# Nanobody substitutions against the toxin RelE

The target is the addiction module toxin RelE from Enterobacterales: MGKSKRARLPFRSDYTKTFVKAWERYNKAGRRDMHETAAIMSMVLSGNPLPAHYNDHALTGNMQGFRELHIGGDYLLVYRLDDEKHLVVFTDLGTHAELFE

The starting nanobody, numbered sequentially along its chain: EVQLVESGGGVVQPGRSLRLSCAASGFSLSSYNMHWVRQAPGKGLEWIGNILLLGITEYNPSLKSLVTISRDDSTNTLYLQMNSLRAEDTAIYYCARQKLGGYISSAEDYYFDSWGKGTLVTVSS

In silico complex, binder last:
Amino acid sequence: MGKSKRARLPFRSDYTKTFVKAWERYNKAGRRDMHETAAIMSMVLSGNPLPAHYNDHALTGNMQGFRELHIGGDYLLVYRLDDEKHLVVFTDLGTHAELFE
Amino acid sequence: EVQLVESGGGVVQPGRSLRLSCAASGFSLSSYNMHWVRQAPGKGLEWIGNILLLGITEYNPSLKSLVTISRDDSTNTLYLQMNSLRAEDTAIYYCARQKLGGYISSAEDYYFDSWGKGTLVTVSS
Repeated sequence: MGKSKRARLPFRSDYTKTFVKAWERYNKAGRRDMHETAAIMSMVLSGNPLPAHYNDHALTGNMQGFRELHIGGDYLLVYRLDDEKHLVVFTDLGTHAELFE
Repeated sequence: EVQLVESGGGVVQPGRSLRLSCAASGFSLSSYNMHWVRQAPGKGLEWIGNILLLGITEYNPSLKSLVTISRDDSTNTLYLQMNSLRAEDTAIYYCARQKLGGYISSAEDYYFDSWGKGTLVTVSS
């Protein structure tokens, strides 16, 4: 299990400009618990399985290669996983409406 | 203009602690992953650790018990706390800003777009 020991460092992280803009907007608005969002991002970077209630899953269609998880309710975190580079790129953050409509 | 200025280096005795500072200007530390790296005489760069845009820290496993990275957003200053210093910790210490959206592919395992000039730490009796 990957929960307490790893053979190498956690996944490296990177961000898109879209993600950073969304992050800054939510952080300024104060409507979401950004500490909770950070904790979930840390779980993604650890490479350990996420708790099932976050519903982490691969996206399909024109979003193939991306994954999303539900931080809570309609609030989503979208990211890409590049195993060869040991890299997670956080690409978007927001409600389903903000991300997909 | 983006600038990173390290300070706090000097000559210290083994077993002592030292805190390095990195003053950032031209950008907000809270919007970037920031890293500390070091280069000992005659050696390549060694990654010490990072602090993510949210304040989450990650460390080189070999150094994890000896170092702490922190950030003061109100002064836009990054810190490296080093404890129980040893002769092998003698190095030039750099803070570095990770390039946004650059996808890590360098031989050093990170892609940085800004570096400080470094601060020298000499651990000597």

All structures and binding effects here are computed, not measured.

## 1. L54W/Q98S/I104G

What does L54W/Q98S/I104G do to the interaction with RelE? It is predicted to loosen it greatly. In the starting nanobody, CDR2's L54 rests against target W23, A38 and M41. In CDR3, Q98 hydrogen-bonds to RelE's S13 backbone and I104 meets its R12 and L87. The mutant has no reliable docking, so the start remains the incumbent.

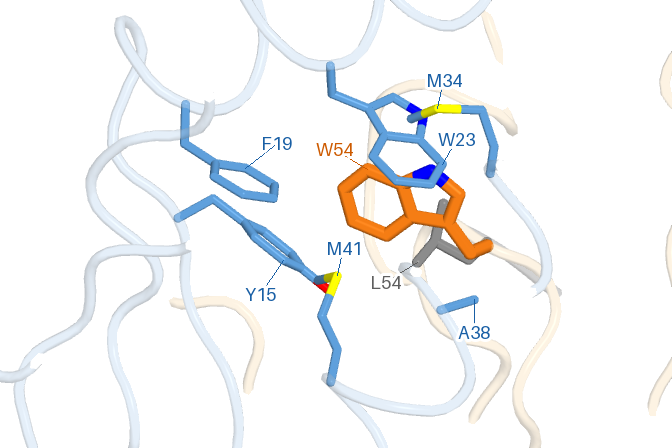
L54W overlaid on the earlier pose, with the old side chain gray, the new orange, and target residues including W23, A38 and M41 blue. Dashes in these pictures mark polar contacts in a single prediction; some don't hold up in repeat predictions, and the text doesn't count them.

## 2. L53M/E58F/I104E

If built, would L53M/E58F/I104E outbind the incumbent? Probably not; they are predicted to be about even. Flexible M53 keeps target Y15 and W23 and adds F19 and V20. F58 meets target P10, S42 and L45, and E104 forms a salt bridge with target R80. These contacts bring no clear advantage, and nothing carries forward.

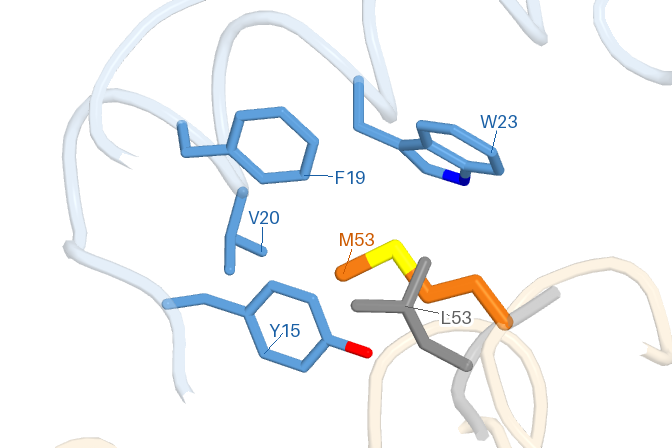
L53M beside target Y15, F19, V20 and W23.

## 3. S31H/Q98N/I104E

Does S31H/Q98N/I104E compromise recognition of RelE? Yes, predicted recognition suffers badly. CDR1's S31 ordinarily hydrogen-bonds to target E24, and asparagine may be too short to keep Q98's bond to target S13, though the mutant's placement is uncertain.

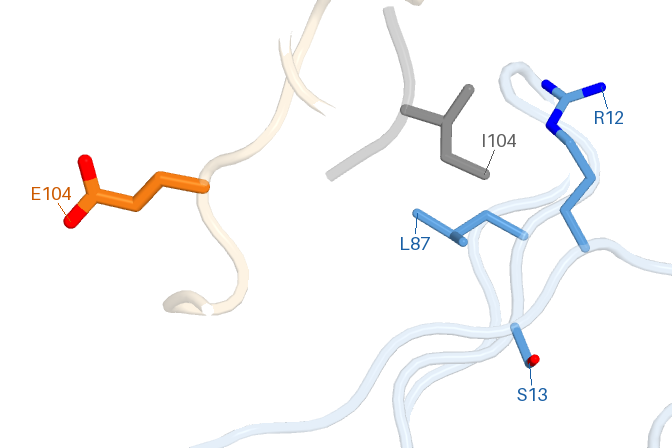
I104E overlaid on the earlier pose, near target R12 and L87.

## 4. L54P/I104G/E108D

How does L54P/I104G/E108D affect the interaction? It tightens it greatly in the prediction, and this mutant becomes the incumbent. P54 retains leucine's partners, target W23, A38 and M41. G104 trades side-chain packing for a backbone hydrogen bond to target R12, which D108 now grazes. Proline may stiffen CDR2, but the contacts hardly explain so large a gain, and no substitution can be credited alone.

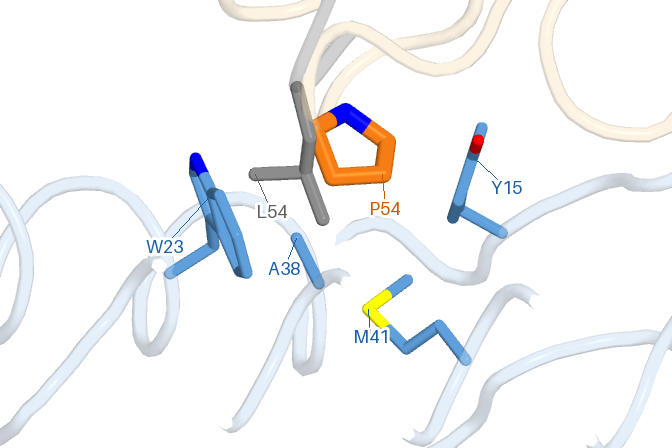
L54P beside target W23, A38 and M41.

## 5. P54L/Y103W/Y110E

Would P54L/Y103W/Y110E beat the incumbent at binding? Probably not; it is expected to fall far short, with no dependable fit. It restores leucine in CDR2, enlarges the ring lying against target D14, L87 and V89, and removes the tyrosine resting on target R12.

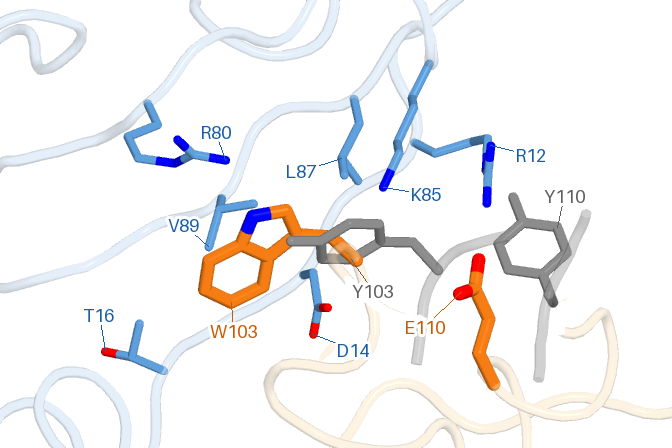
Y103W/Y110E near target R12, D14, L87 and V89.

## 6. S31F/L100I/Y103T

Does S31F/L100I/Y103T impair recognition? Yes, severely, according to the model, which settles on no clear complex. F31 lacks the hydroxyl that bonded to target E24. Beta-branched I100 and T103 may fit poorly where leucine covered target Y15 and V20, and tyrosine covered target L87 and V89.

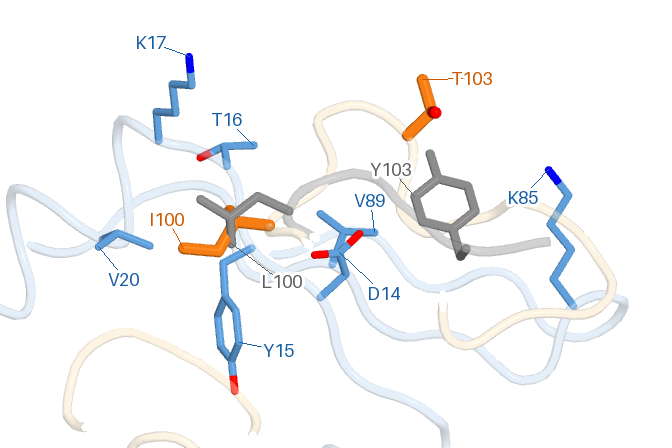
L100I/Y103T overlaid on the earlier pose, near target Y15, V20 and V89.

## 7. S31T/L53T/S106R

What happens to the interaction with S31T/L53T/S106R? It is computed to loosen sharply, leaving the docking unresolved. The replaced serines bonded to target E24 and, through the backbone, R12. L53 lay against target Y15, F19 and W23, an aromatic patch that small, polar threonine probably suits less well.

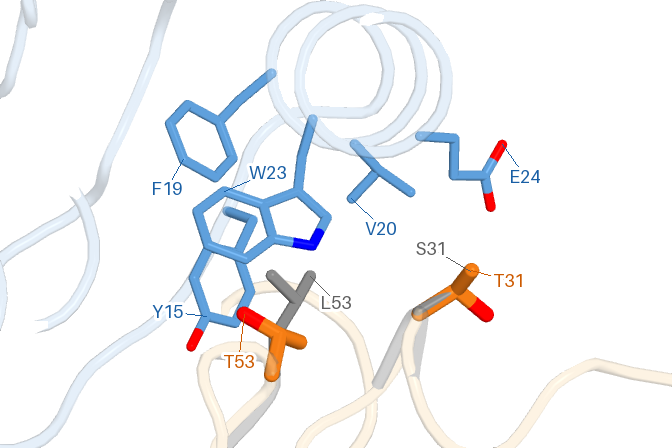
S31T/L53T overlaid on the earlier pose, near target Y15, W23 and E24.

## 8. S31R/L53V/P54I

If made, would S31R/L53V/P54I bind better than the incumbent? Probably not; predicted binding is far weaker. Arginine could in principle pair with target E24, but no trustworthy complex emerges. Adjacent beta-branched residues may disturb CDR2's fit around target W23.

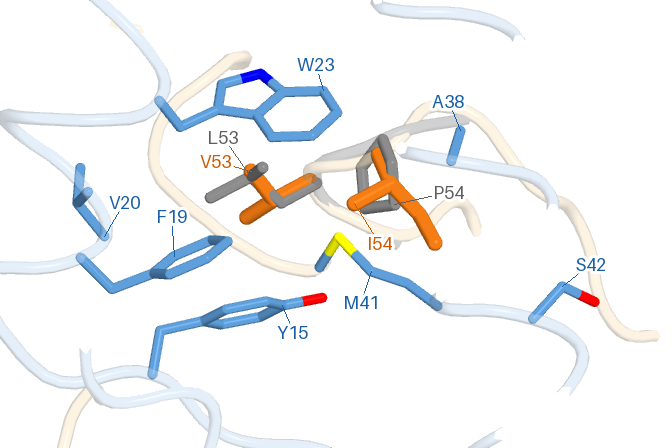
L53V/P54I beside target Y15, W23, A38 and M41.

## 9. N33V/L53I/P54Y

Is recognition compromised by N33V/L53I/P54Y? Yes, heavily, in a prediction that yields no firm placement. Valine's side chain cannot reproduce the hydrogen bonds from CDR1's N33 to target S13 and Y15, and tyrosine may crowd proline's site at target A38 and M41.

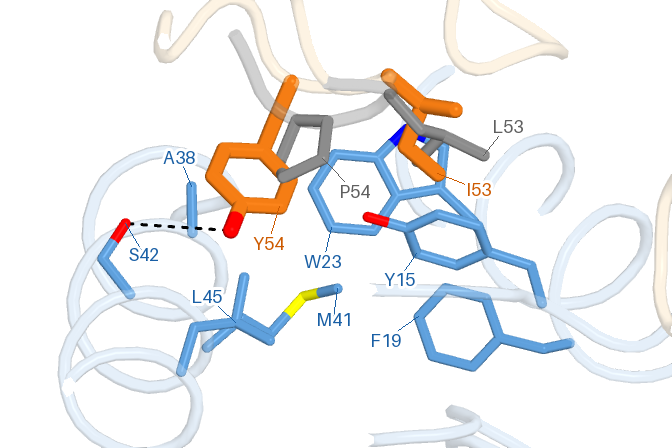
L53I/P54Y beside target Y15, W23, A38 and M41.

## 10. I56F/G101P/D108E

What does I56F/G101P/D108E do to the interaction? It is predicted to weaken it greatly, and the bound arrangement is unclear. I56 sat against target S42, while G101's backbone bonded to target D14. Proline lacks an amide hydrogen and restricts the backbone, so it may distort this stretch of CDR3.

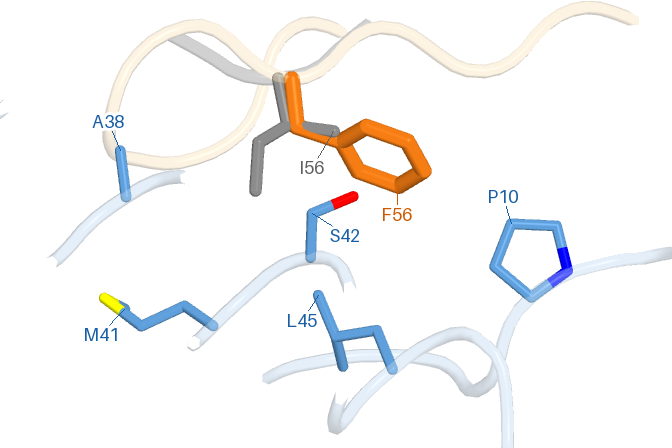
I56F overlaid on the earlier pose, near target S42 and L45.

## 11. S30D/L53G/K99R

Would S30D/L53G/K99R outbind the incumbent? Probably not; it trails far behind in the model, without a convincing fit. S30 and K99 only brushed RelE, so the likeliest cost is losing the leucine side chain against target Y15, F19 and W23.

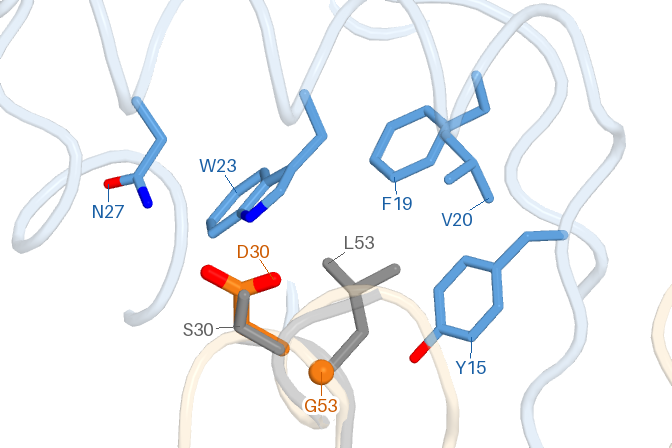
S30D/L53G overlaid on the earlier pose, near target Y15, F19 and W23.

## 12. S30V/L53W/L100K

Does S30V/L53W/L100K harm recognition? Yes, modelled recognition drops steeply. V30 makes no lasting contact. Bulky W53 reaches RelE's aromatic patch, but the nanobody shifts and S31 loses its bond to target E24. K100 gives up packing against target Y15 and V20 for a backbone bond to target R12.

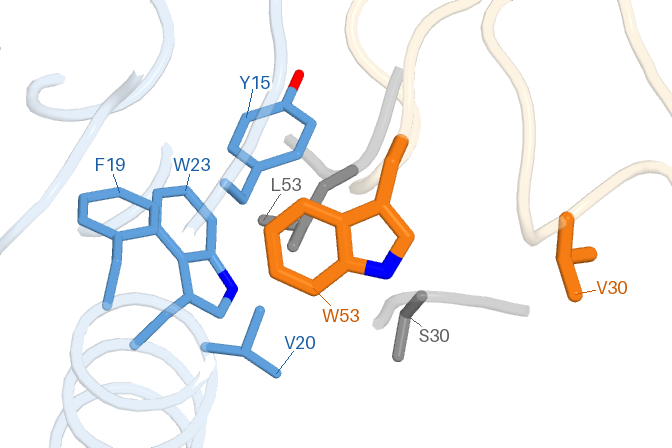
S30V/L53W near target Y15, F19, V20 and W23.

## 13. P54L/L100Y/Y110R

How does P54L/L100Y/Y110R change the interaction? It is expected to loosen it drastically, with no credible docking. Besides removing CDR2's proline, it puts a large ring where leucine met target Y15 and V20, and a positive charge that target R12 may repel.

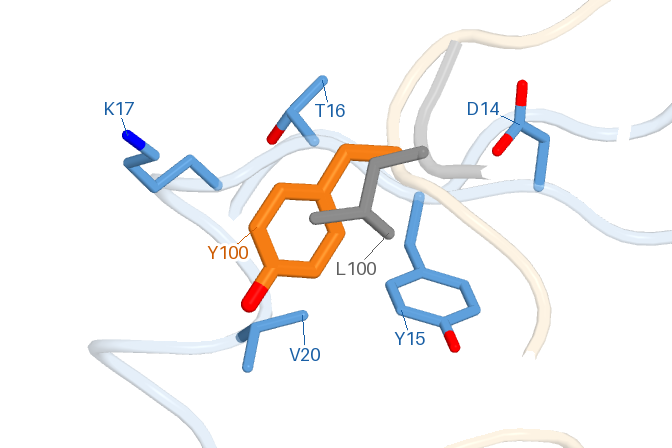
L100Y beside target Y15, K17 and V20.

## 14. P54A/Y103F/A107G

If built, would P54A/Y103F/A107G beat the incumbent? Probably not; computed binding is much poorer, and the mutant cannot be placed reliably. Y103 loses only a hydroxyl, while A107 had contacted target R12 and H86. Removing proline and adding glycine may leave both loops too flexible.

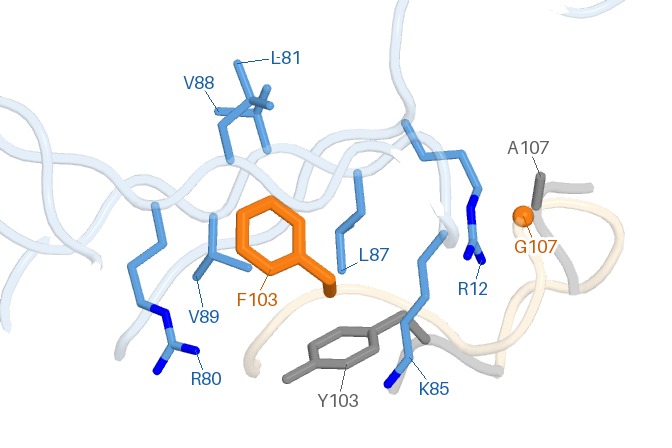
Y103F/A107G overlaid on the earlier pose, near target R12, L87 and V89.

## 15. S31L/N33T/Y103F

Does S31L/N33T/Y103F compromise recognition? Yes, the predicted loss is large. L31 touches target V20 and E24 without serine's hydrogen bond, and T33 loses asparagine's bonds to target S13 and Y15. F103 still lies against target D14 and L87, so CDR1's missing bonds seem the likelier cause.

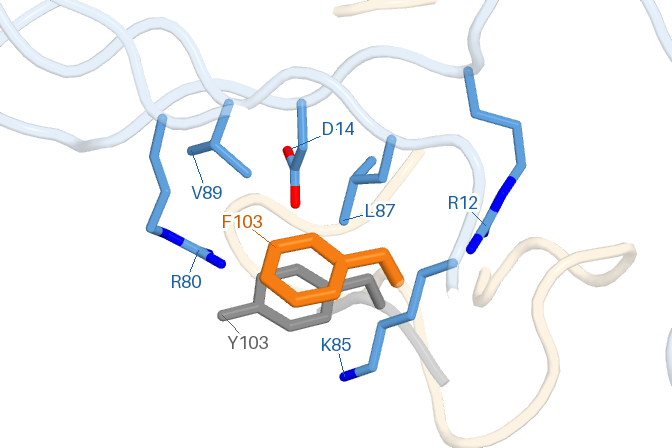
Y103F beside target R12, D14 and L87.

## 16. S31R/N33Q/L53V

What does S31R/N33Q/L53V do to the interaction? It loosens it greatly in the model. R31 forms a salt bridge with target E24, and Q33 bonds to target S13 and Y15. Yet the nanobody shifts, perhaps to accommodate these longer side chains, and its positions 53, 54 and 100 lose target F19, A38 and V20, respectively.

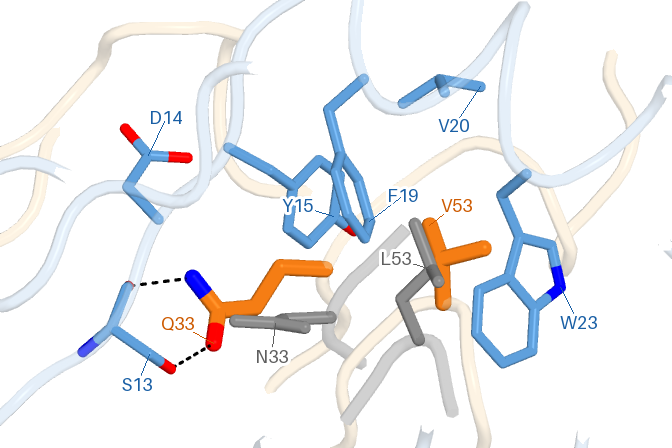
N33Q/L53V near target S13, Y15, F19 and W23.

## 17. S30V/Y103F/G104L

Would S30V/Y103F/G104L bind better than the incumbent? Most likely, yes; predicted binding improves, and it becomes the incumbent. V30 gains a backbone bond to target W23. F103 rests against target R12, D14 and L87, with backbone bonds to D14 and K85, while L104 covers hydrophobic target V89. Together these may outweigh CDR3's loss of several backbone bonds to target R12.

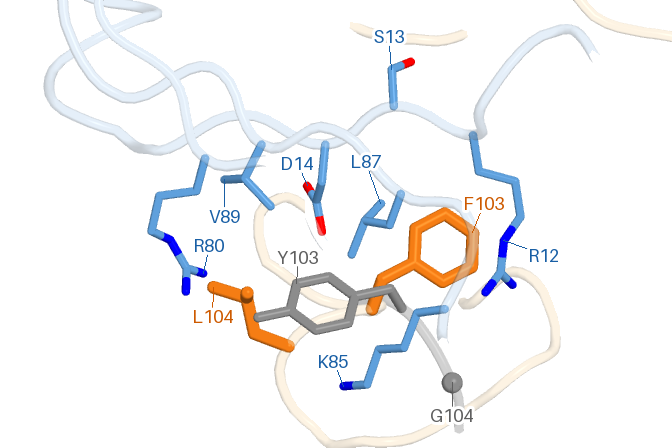
Y103F/G104L beside target R12, D14, L87 and V89.

## 18. N33V/L52F/G101P

Does N33V/L52F/G101P impair recognition? Yes, it is predicted to be far worse, with no well-defined complex. Valine removes the side-chain bonds to target S13 and Y15, proline threatens the bond to target D14, and phenylalanine adds bulk where L52 only skimmed RelE.

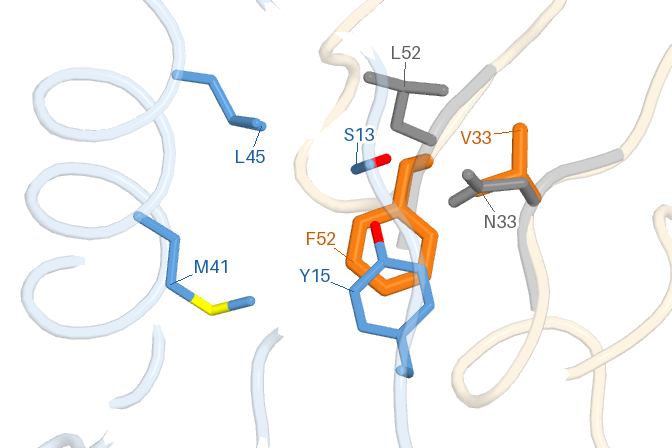
N33V/L52F overlaid on the earlier pose, near target S13, Y15 and L45.

## What RelE wants from a binder

The best design, predicted to bind far better than the start, carries S30V/L54P/Y103F/I104L/E108D: EVQLVESGGGVVQPGRSLRLSCAASGFSLVSYNMHWVRQAPGKGLEWIGNILLPGITEYNPSLKSLVTISRDDSTNTLYLQMNSLRAEDTAIYYCARQKLGGFLSSADDYYFDSWGKGTLVTVSS

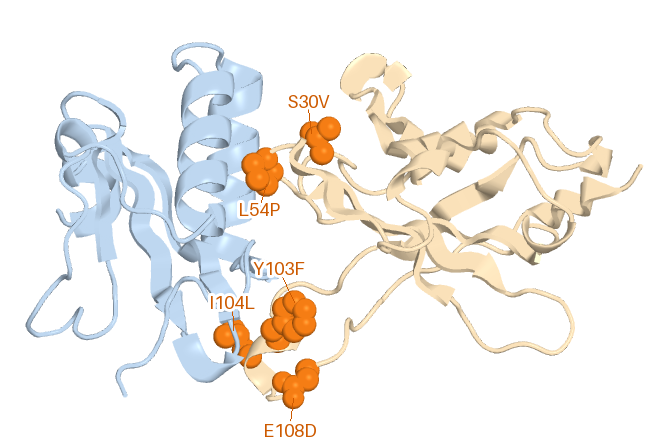
The final complex, with RelE pale blue, the nanobody pale orange and side chains that differ from the start as orange spheres.

Because substitutions come in groups, preferences at single positions are inferences. The predictions favor keeping the nanobody's polar S31, N33 and Q98, which hydrogen-bond to RelE at E24, S13 and Y15. Every mutant replacing one fares far worse.

They also favor moderately sized hydrophobic side chains: L53, or possibly methionine, against target Y15, F19 and W23; P54 against target A38 and M41; I56 against target S42 and L45; and L100 against target Y15 and V20. In CDR3, they favor G101 and G102 offering their backbones to target D14, F103 together with L104 covering target L87 and V89, and acidic D108 pairing with target R12.

The predictions argue against nanobodies with proline at 101, with tiny, beta-branched or very bulky residues at 53, or with new contacts gained at the price of shifting on RelE.